A tyrosine flanked by leucine and alanine stands out on a surface built mostly of β-strands. That surface belongs to our target, a DUF1934 family protein from an unclassified Streptococcus, and the binder facing it is a nanobody.

The target sequence is: MTSIPLKENLFREKMTAVRIVHAETGQLLGSANSMDFYPNTLSLFAIVDFFKIKPRTNYVLTVTVILPENGANLLYATRVNLEEEKINYRDEQGYGLANGSFDFQLSLNTKTDCLLLFSLIDEEGNELDTAYNYFKFI

The starting nanobody is: EVQLVESGGGLVQAGGSLRLFCAASGFTISSSLMAWLRQAPGKRREWVALILGNGKTDYADSVKDRFTISRDNAKNTVSLQMNSLKPEDTAIYFCARWTPFLPMLWGQGTQVTVSS

The predicted pose of the binder on its target:
């Protein structure tokens, strides 16, 4: 039997899921979205499920919008530091499951394809995980 | 050439204040996440403060309400005002830039020593 070697940290410090919803309605942001007009600004909530993060550790979470004709723009960044009470099913080294949520705004000047890139960064500046969330705005 | 150069470190007595500066060249700081991190002797590096292009900031709990990160876009500099300094703040302070898809950019660091 032959197996592919695993990357170090494949099972720790990841974002299991990112869900993005309209703040006003709670509806999931669709892969295709019809807008009444441009320019327009959407009020959104992100719900991020963390897999195997440590308590009392200063992570940084970023949200970047990437548009084909406008490049990358950083929309949000925050410290993520959770006490043990907020982290469930902790293993022997203290890594466990948690979630977080936050609101942000997305401004769109015209119809476009859109990537919302979520990055999880450790306290030394190393990128731990990246989540790619693609949308089309019509 | 893209680089960051820190300045303003030094020796200061506990309770004192110090202002660090980070000069950026080869890129415009207003488009990036800029941060200060620090590393005390024998310790892991830790972030201290961050600032986004839109001006939003965040701080580590240990420095909140004592340190202020700010940006001067005209001079392409980031600064860190450090008030009410404690011996525990003794460290090498690094300016850093984070941009998606690129390695984190670091300055060489500046030493801050807080004496009793």
């Amino acid at each position: 039997m032959t197996s592919i070697p695993l990357k170090e940290n494949l099972f720790r410090e990841k974002m299991t899921a990112v869900r993005i919803v309209h703040a006003e309605t709670g509806q999931l942001l669709g892969s295709a979205n019809s807008m009444d007009f441009y320019p327009n600004t959407l009020s959104l909530f992100a719900i991020v499920d963390f897999f195997k993060i440590k308590p009392r550790t200063n992570y940084v979470l970023t949200v970047t919008v990437i548009l084909p004709e406008n490049g990358a723009n950083l929309l949000y960044a925050t410290r993520v530091n959770l006490e043990e009470e907020k982290i469930n099913y902790r293993d022997e080294q203290g890594y466990g499951l948690a979630n977080g949520s936050f609101d942000f705004q997305l401004s769109l000047n015209t119809k476009t394809d859109c990537l919302l890139l979520f990055s999880l960064i450790d306290e030394e500046g190393n990128e731990l995980d990246t989540a790619y969330n693609y949308f089309k705005f019509i | 050439e893209v680089q960051l150069v820190e300045s303003g470190g030094g020796l200061v007595q506990a309770g004192g204040s110090l202002r660090l500066f980070c000069a950026a060249s080869g890129f415009t700081i207003s488009s990036s996440l800029m941060a200060w991190l620090r590393q005390a002797p024998g310790k892991r590096r830790e972030w201290v403060a961050l600032i986004l292009g839109n001006g939003k900031t965040d701080y580590a709990d240990s420095v909140k309400d004592r340190f202020t990160i700010s940006r001067d876009n005209a001079k392409n500099t980031v600064s860190l005002q450090m008030n009410s300094l404690k011996p525990e703040d003794t460290a090498i302070y690094f300016c850093a830039r984070w941009t998606p898809f690129l390695p984190m950019l670091w300055g060489q660091g500046t030493q801050v020593t807080v004496s009793s």

All structures and binding effects here are model predictions, so experiments might disagree. Residues are numbered sequentially along each chain, not by an antibody scheme.

At the start, the binder's CDR2 lies along the target stretch from Leu74 to Arg79, CDR3 covers neighbouring strands, and the framework meets the target loop around Glu124. Each round makes substitutions in the binder and is compared with the running best.

What happens with p.Phe101Leu, which shrinks a CDR3 side chain resting on target Ile66, Leu117 and Tyr132? Predicted binding is weaker, and the starting design stays. Leucine keeps the latter two partners but misses target Ile66, while binder Asp58 loses its hydrogen bond to target Thr78. Either loss may contribute.

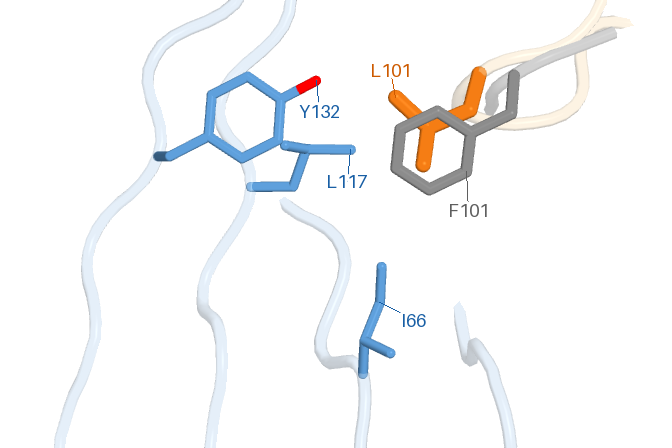
The substitution p.Phe101Leu, with the old side chain gray, the new one orange, and target Ile66, Leu117 and Tyr132 blue. Each close-up shows one of several predicted models, with close polar atoms joined by dashes; the description keeps to bonds found in a majority of the models.

What if that substitution has company, as p.Leu50Tyr + p.Thr99Gln + p.Phe101Leu? In CDR2, Leu50 touches target Val60, while Thr99 in CDR3 has no lasting partner. The combination is predicted to improve binding and becomes the running best. Tyr50 keeps target Val60 and reaches Ala77 and Thr78, hydrogen bonding to their backbone. Gln99 stays unengaged, Leu101 touches only target Leu117, and binder Asp58 loses its hydrogen bonds. Tyrosine, with a ring for packing and a hydroxyl for bonding, is the likeliest contributor, though this round does not isolate it.

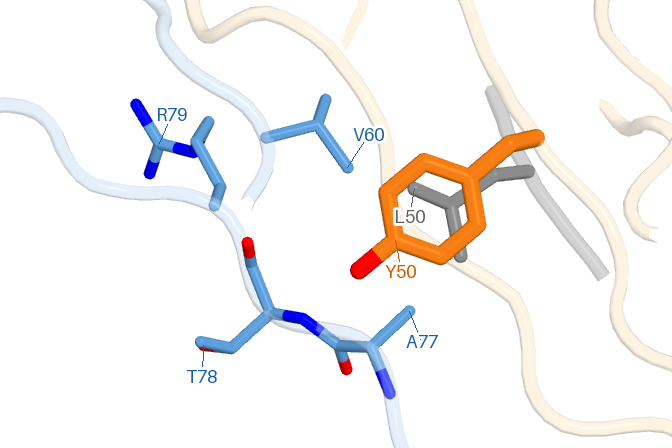
The substitution p.Leu50Tyr beside target Val60, Ala77, Thr78 and Arg79.

How does p.Ile29Val + p.Tyr50Leu + p.Leu52Asp fare? Ile29 in CDR1 has no stable contact, Tyr50 holds the backbone just described, and Leu52 in CDR2 lies against target Tyr76 and Ala77. The predicted loss is large. Val29 remains uninvolved, Leu50 reaches only target Val60, and Asp52 merely grazes target Leu74 and Ala77. Lost hydrogen bonds and a charge beside a nonpolar patch could both be costly.

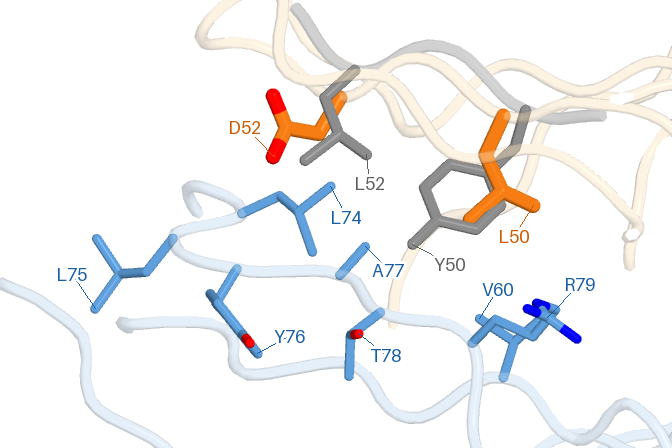
The substitutions p.Tyr50Leu + p.Leu52Asp with target Val60 and Leu74 through Arg79.

Does p.Leu102Phe matter, when this CDR3 leucine only brushes target Glu127? It is predicted to impair binding. Phenylalanine makes the same marginal contact, so the contacts do not explain the result.

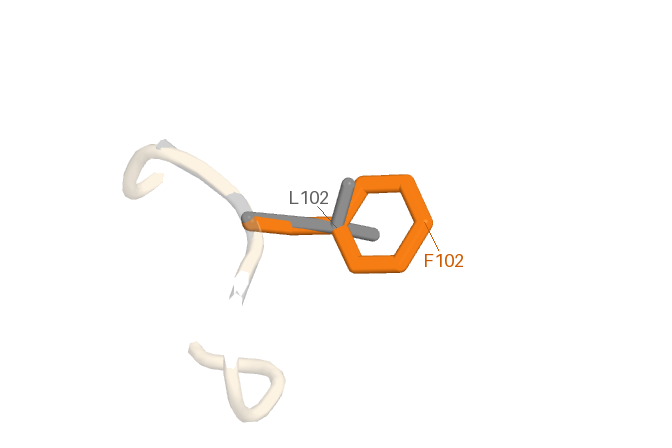
The substitution p.Leu102Phe, with no target residue near enough to draw.

What about larger side chains through p.Leu52Trp + p.Leu101Phe, replacing the leucines on target Tyr76 and Ala77 and on target Leu117? Predicted binding is much weaker. The nanobody cannot be placed reliably, leaving no new contacts to interpret and no way to divide the blame.

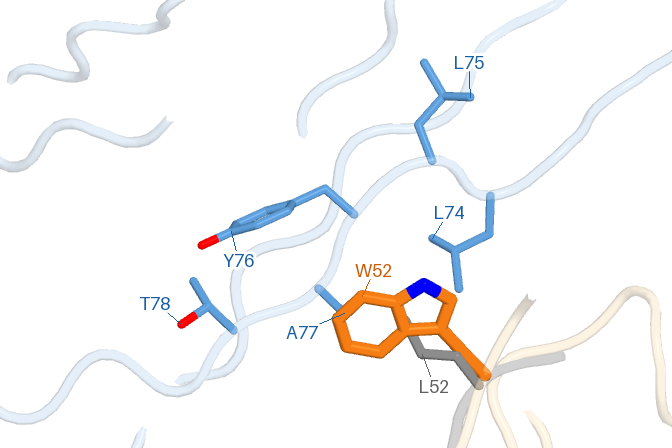
The substitution p.Leu52Trp with target Leu74 through Thr78.

And p.Leu52Trp alone, at that same contact with target Tyr76 and Ala77? This gives a predicted loss, though a smaller one. Tryptophan spreads across target Leu74 through Ala77, but binder Leu33 leaves target Leu74, and binder Lys56 and Trp98 lose hydrogen bonds to target Ala77 and Glu127, respectively. The bulky ring seems to gain surface at its neighbours' expense.

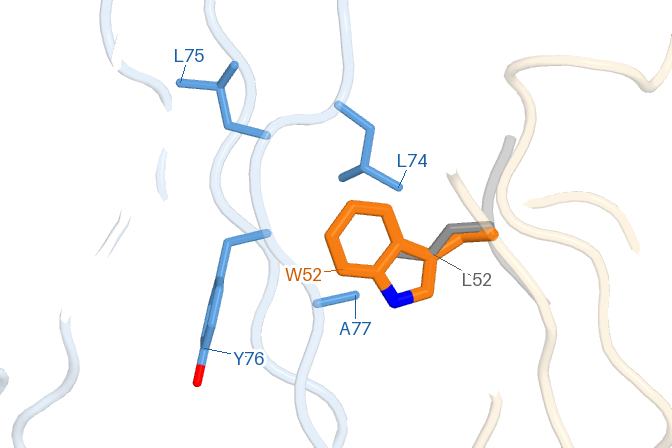
The substitution p.Leu52Trp beside target Leu74, Leu75, Tyr76 and Ala77.

Where does p.Leu52Trp + p.Trp98Asn + p.Pro100Asn lead? Besides that leucine, it replaces two CDR3 residues: Trp98, which covers target Thr62, Ser119 and Ile121 and hydrogen bonds to Glu127, and Pro100, which rests on target Thr64. A large predicted loss follows, with no dependable binding arrangement. Small polar asparagines probably cannot replace the rings' packing, although Trp52 is already unfavorable alone.

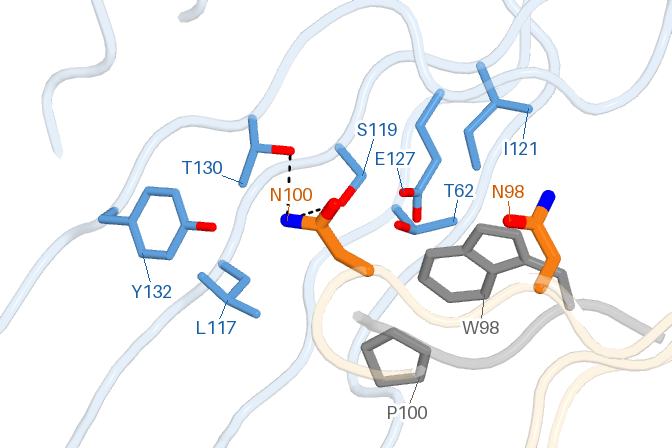
The substitutions p.Trp98Asn + p.Pro100Asn with target residues including Thr62, Ser119, Ile121 and Glu127.

What would you expect from p.Leu33Arg + p.Leu52Val + p.Leu102Ile? Leu33 in CDR1 meets target Leu74, Leu52 meets target Tyr76 and Ala77, and Leu102 skims target Glu127. The set is predicted to impair binding severely, and the nanobody's position becomes uncertain. Arginine may be ill suited to a hydrophobic partner and valine may fall short, but their effects cannot be separated.

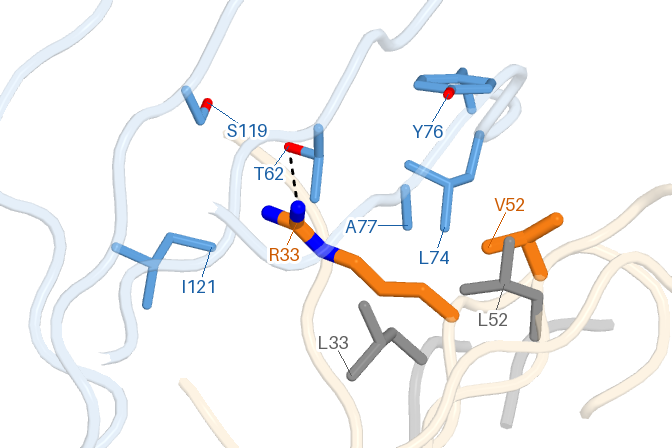
The substitutions p.Leu33Arg + p.Leu52Val with target residues including Leu74, Tyr76 and Ala77.

How about p.Met104Asn, where a CDR3 methionine lies over target Gly125? Predicted binding is far weaker. Asparagine hydrogen bonds to that glycine's backbone and binder Leu101 gains target Ile66, but binder Trp98 loses its bond to target Glu127. A new hydrogen bond must compete with water, and here it probably fails to repay the lost nonpolar cover.

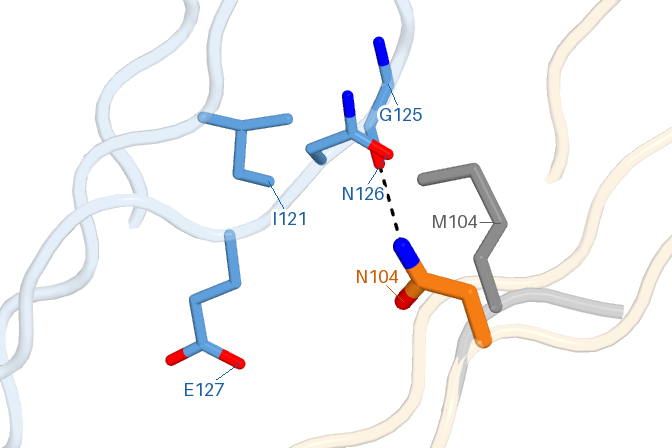
The substitution p.Met104Asn near target Ile121, Gly125, Asn126 and Glu127.

What does p.Lys56Ile do, given that this CDR2 lysine hydrogen bonds to the backbone of target Ala77? It brings a predicted gain and is carried forward. Isoleucine settles against target Tyr76, binder Asn54 gains a hydrogen bond to the backbone of target Leu75, and target Leu74 now meets binder Trp98 instead of Leu33. A compact hydrophobic side chain apparently suits the tyrosine and may help seat the loop.

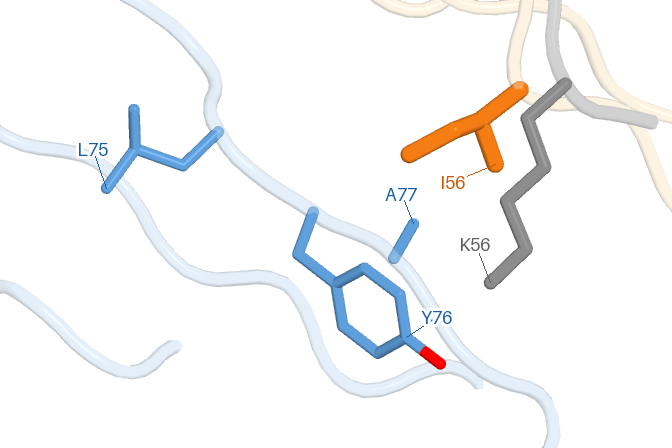
The substitution p.Lys56Ile beside target Leu75, Tyr76 and Ala77.

What comes of p.Ser31Thr + p.Leu102Lys at the margins, where Ser31 in CDR1 grazes target Leu74 and Leu102 grazes target Glu127? Predicted binding is stronger, and both join the running best. Thr31 has no persistent contact, and Lys102 still only brushes target Glu127. Elsewhere, binder Asp58 gains a salt bridge to target Arg79, while binder Trp98 loses packing against target Glu127. Lysine may be attracted to that glutamate from a distance, but the contacts leave the cause open.

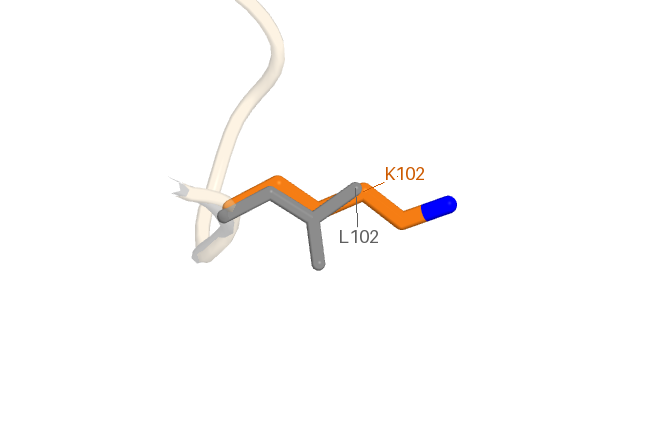
The substitution p.Leu102Lys, with no target residue near enough to draw.

Suppose two starting residues return through p.Tyr50Leu + p.Ile56Lys: what then? Tyr50 now touches target Val60 and Ala77 and bonds to the backbone from Ala77 to Arg79, while Ile56 rests on target Tyr76. The result is a large predicted loss. Leucine keeps only target Val60, and lysine regains its bond to target Ala77. The binder's Asn54 hydrogen bond and Asp58 salt bridge disappear, suggesting a looser fit along CDR2.

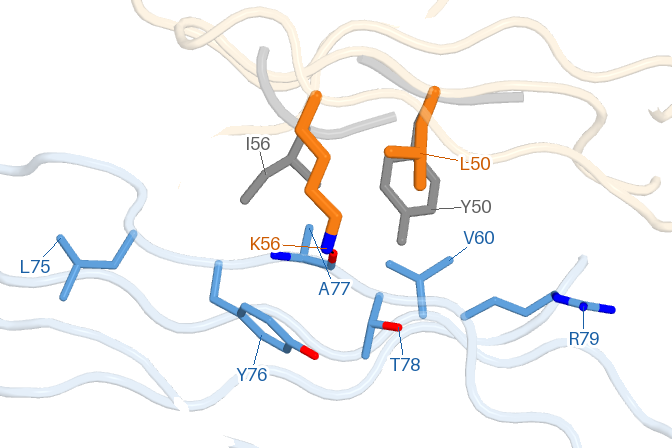
The substitutions p.Tyr50Leu + p.Ile56Lys with target Val60 and Leu75 through Arg79.

Which way does p.Ser32Ala + p.Ile56Tyr + p.Leu101Phe go? Ser32 in CDR1 skims target Leu74, while Ile56 and Leu101 sit on target Tyr76 and Leu117. Together these substitutions are predicted to impair binding. Ala32 stays marginal and Phe101 adds target Ile66, but Tyr56 only grazes target Tyr76 and Ala77, and binder Asn54 loses its bond. A poorer CDR2 fit may outweigh the added CDR3 contact.

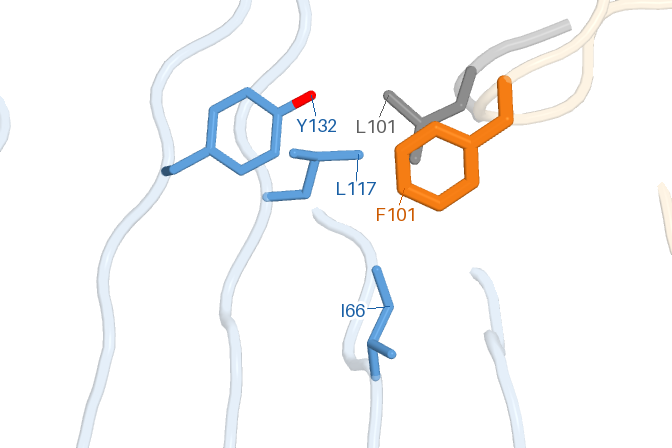
The substitution p.Leu101Phe beside target Ile66, Leu117 and Tyr132.

What of p.Ser32Ile + p.Leu52Phe + p.Tyr59Lys? Leu52 now lies on target Leu74, Tyr76 and Ala77, whereas Ser32 and the CDR2 residue Tyr59 hardly reach target Leu74 and Arg79. Predicted binding is much weaker. Ile32 finds no stable partner and Lys59 remains peripheral. Phe52 adds target Leu75, yet binder Asn54, Ile56 and Trp98 all lose contacts. This resembles the apparent crowding by tryptophan at position 52, though the other substitutions may contribute.

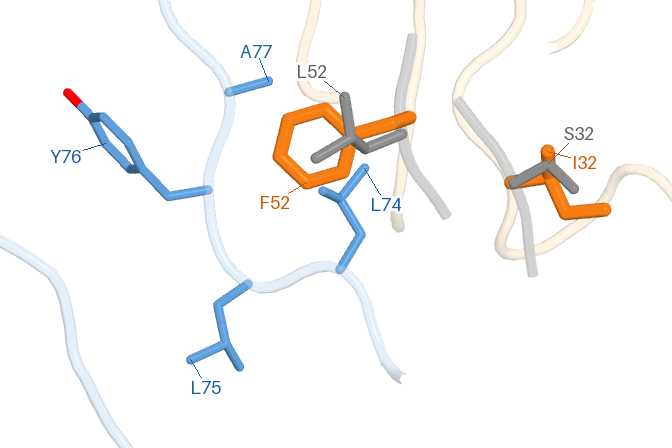
The substitutions p.Leu52Phe + p.Ser32Ile with target Leu74 through Ala77.

How much does p.Asn54Asp change, keeping the shape of the CDR2 residue bonded to the backbone of target Leu75? It produces a predicted loss. Aspartate holds no steady contact, and binder Ile56 and Trp98 leave target Tyr76 and Leu74, although binder Leu33 and Leu101 gain packing. Asparagine's amide can donate a hydrogen bond to a backbone carbonyl and aspartate cannot, which plausibly explains the difference.

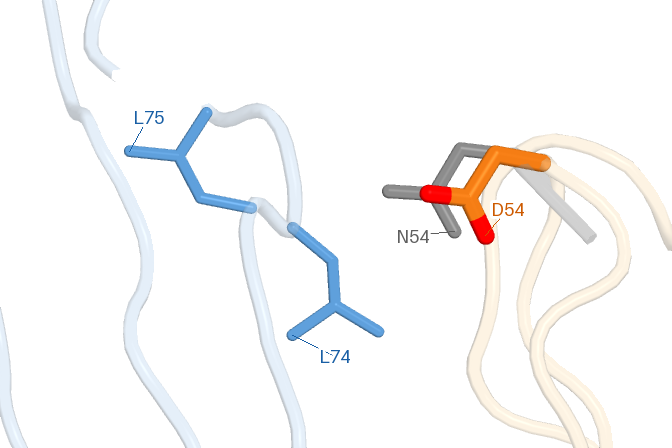
The substitution p.Asn54Asp near target Leu74 and Leu75.

What follows from p.Tyr50Gln + p.Leu52Phe, replacing residues that between them touch target Val60 and much of Leu74 through Arg79? The pair is predicted to impair binding greatly, and no trustworthy placement emerges. Glutamine can hydrogen bond but lacks tyrosine's reach and rigid ring, while phenylalanine may crowd the loop. Either could be responsible.

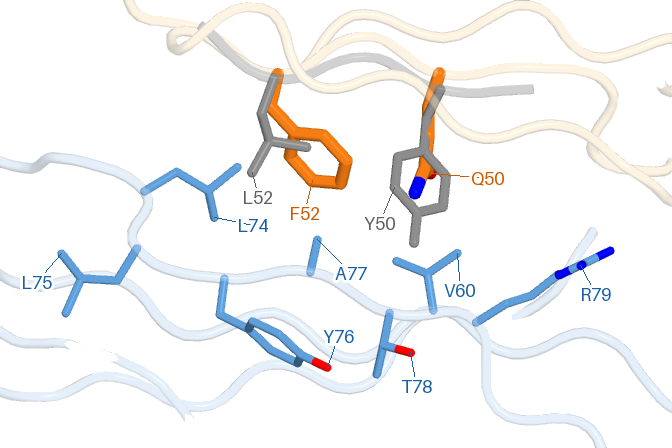
The substitutions p.Tyr50Gln + p.Leu52Phe with target Val60 and Leu74 through Arg79.

How does the design respond to p.Tyr50Leu + p.Trp98Tyr? Tyr50 holds the target backbone, and Trp98 spans target Thr62, Leu74, Ser119 and Ile121 while bonding to Glu127. The predicted loss is large. Leu50 touches target Val60 and Ala77 without hydrogen bonding. Tyr98 bonds to target Thr62 and Ser119 and keeps Ile121, but misses Leu74 and Glu127. Framework packing against target Glu124 also thins. The new bonds apparently cannot offset these combined losses.

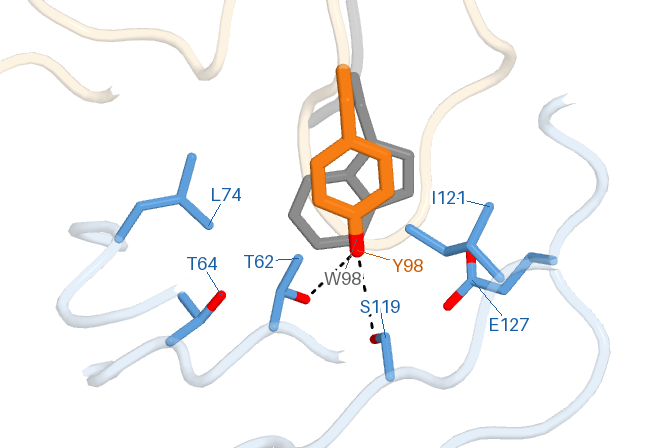
The substitution p.Trp98Tyr among target Thr62, Thr64, Leu74, Ser119, Ile121 and Glu127.

And what does p.Trp98Thr do alone, on that same patch around target Thr62 and Ile121? Predicted binding is far weaker, with no reliable arrangement of the complex. This round isolates position 98, where threonine is probably too small to span the strands as tryptophan does.

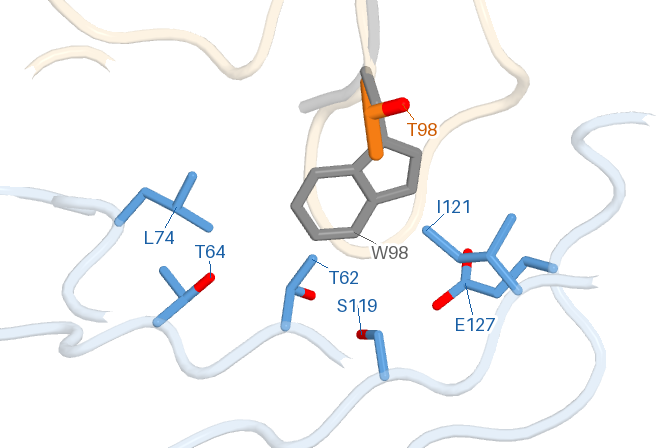
The substitution p.Trp98Thr among target Thr62, Thr64, Leu74, Ser119, Ile121 and Glu127.

The overall best therefore carries p.Ser31Thr + p.Leu50Tyr + p.Lys56Ile + p.Thr99Gln + p.Phe101Leu + p.Leu102Lys. Its predicted binding is much stronger than that of the starting design, and its interface is modelled with confidence.

Its sequence is: EVQLVESGGGLVQAGGSLRLFCAASGFTISTSLMAWLRQAPGKRREWVAYILGNGITDYADSVKDRFTISRDNAKNTVSLQMNSLKPEDTAIYFCARWQPLKPMLWGQGTQVTVSS

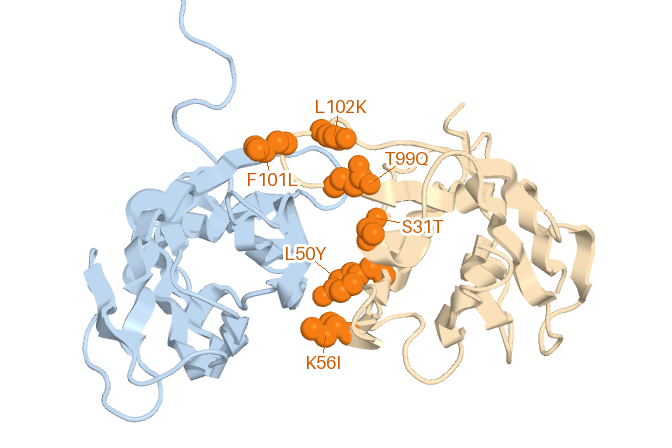
The whole final complex, with the target pale blue, the binder pale orange, and side chains that differ from the start as orange spheres.

So what does this target want from a binder? Along target Leu74 through Arg79, the predictions favor a CDR2 that combines backbone hydrogen bonds with compact hydrophobic packing. Binder Tyr50 and Asn54 supply the bonds, and Leu52 and Ile56 fit against target Tyr76. Nearby, the binder's acidic Asp58 and Asp61 pair with target Arg79.

In CDR3, the predictions favor a broad tryptophan at position 98 and a nonpolar methionine at 104 over target Gly125. Binder Pro100 and Leu101 add packing, though leucine at 101 is a predicted loss when introduced alone, and Lys102 is supported only together with Thr31. Framework Arg44, Arg45 and Trp47 hold the target loop around Glu123 and Glu124, but no round tests them.

The predictions disfavor bulky aromatics at binder position 52, aspartate at 54, phenylalanine at 102, small polar residues at 98 or 104, and every tested combination that gives up Tyr50. They also caution against judging a substitution by its own new contacts, since its neighbours may lose theirs.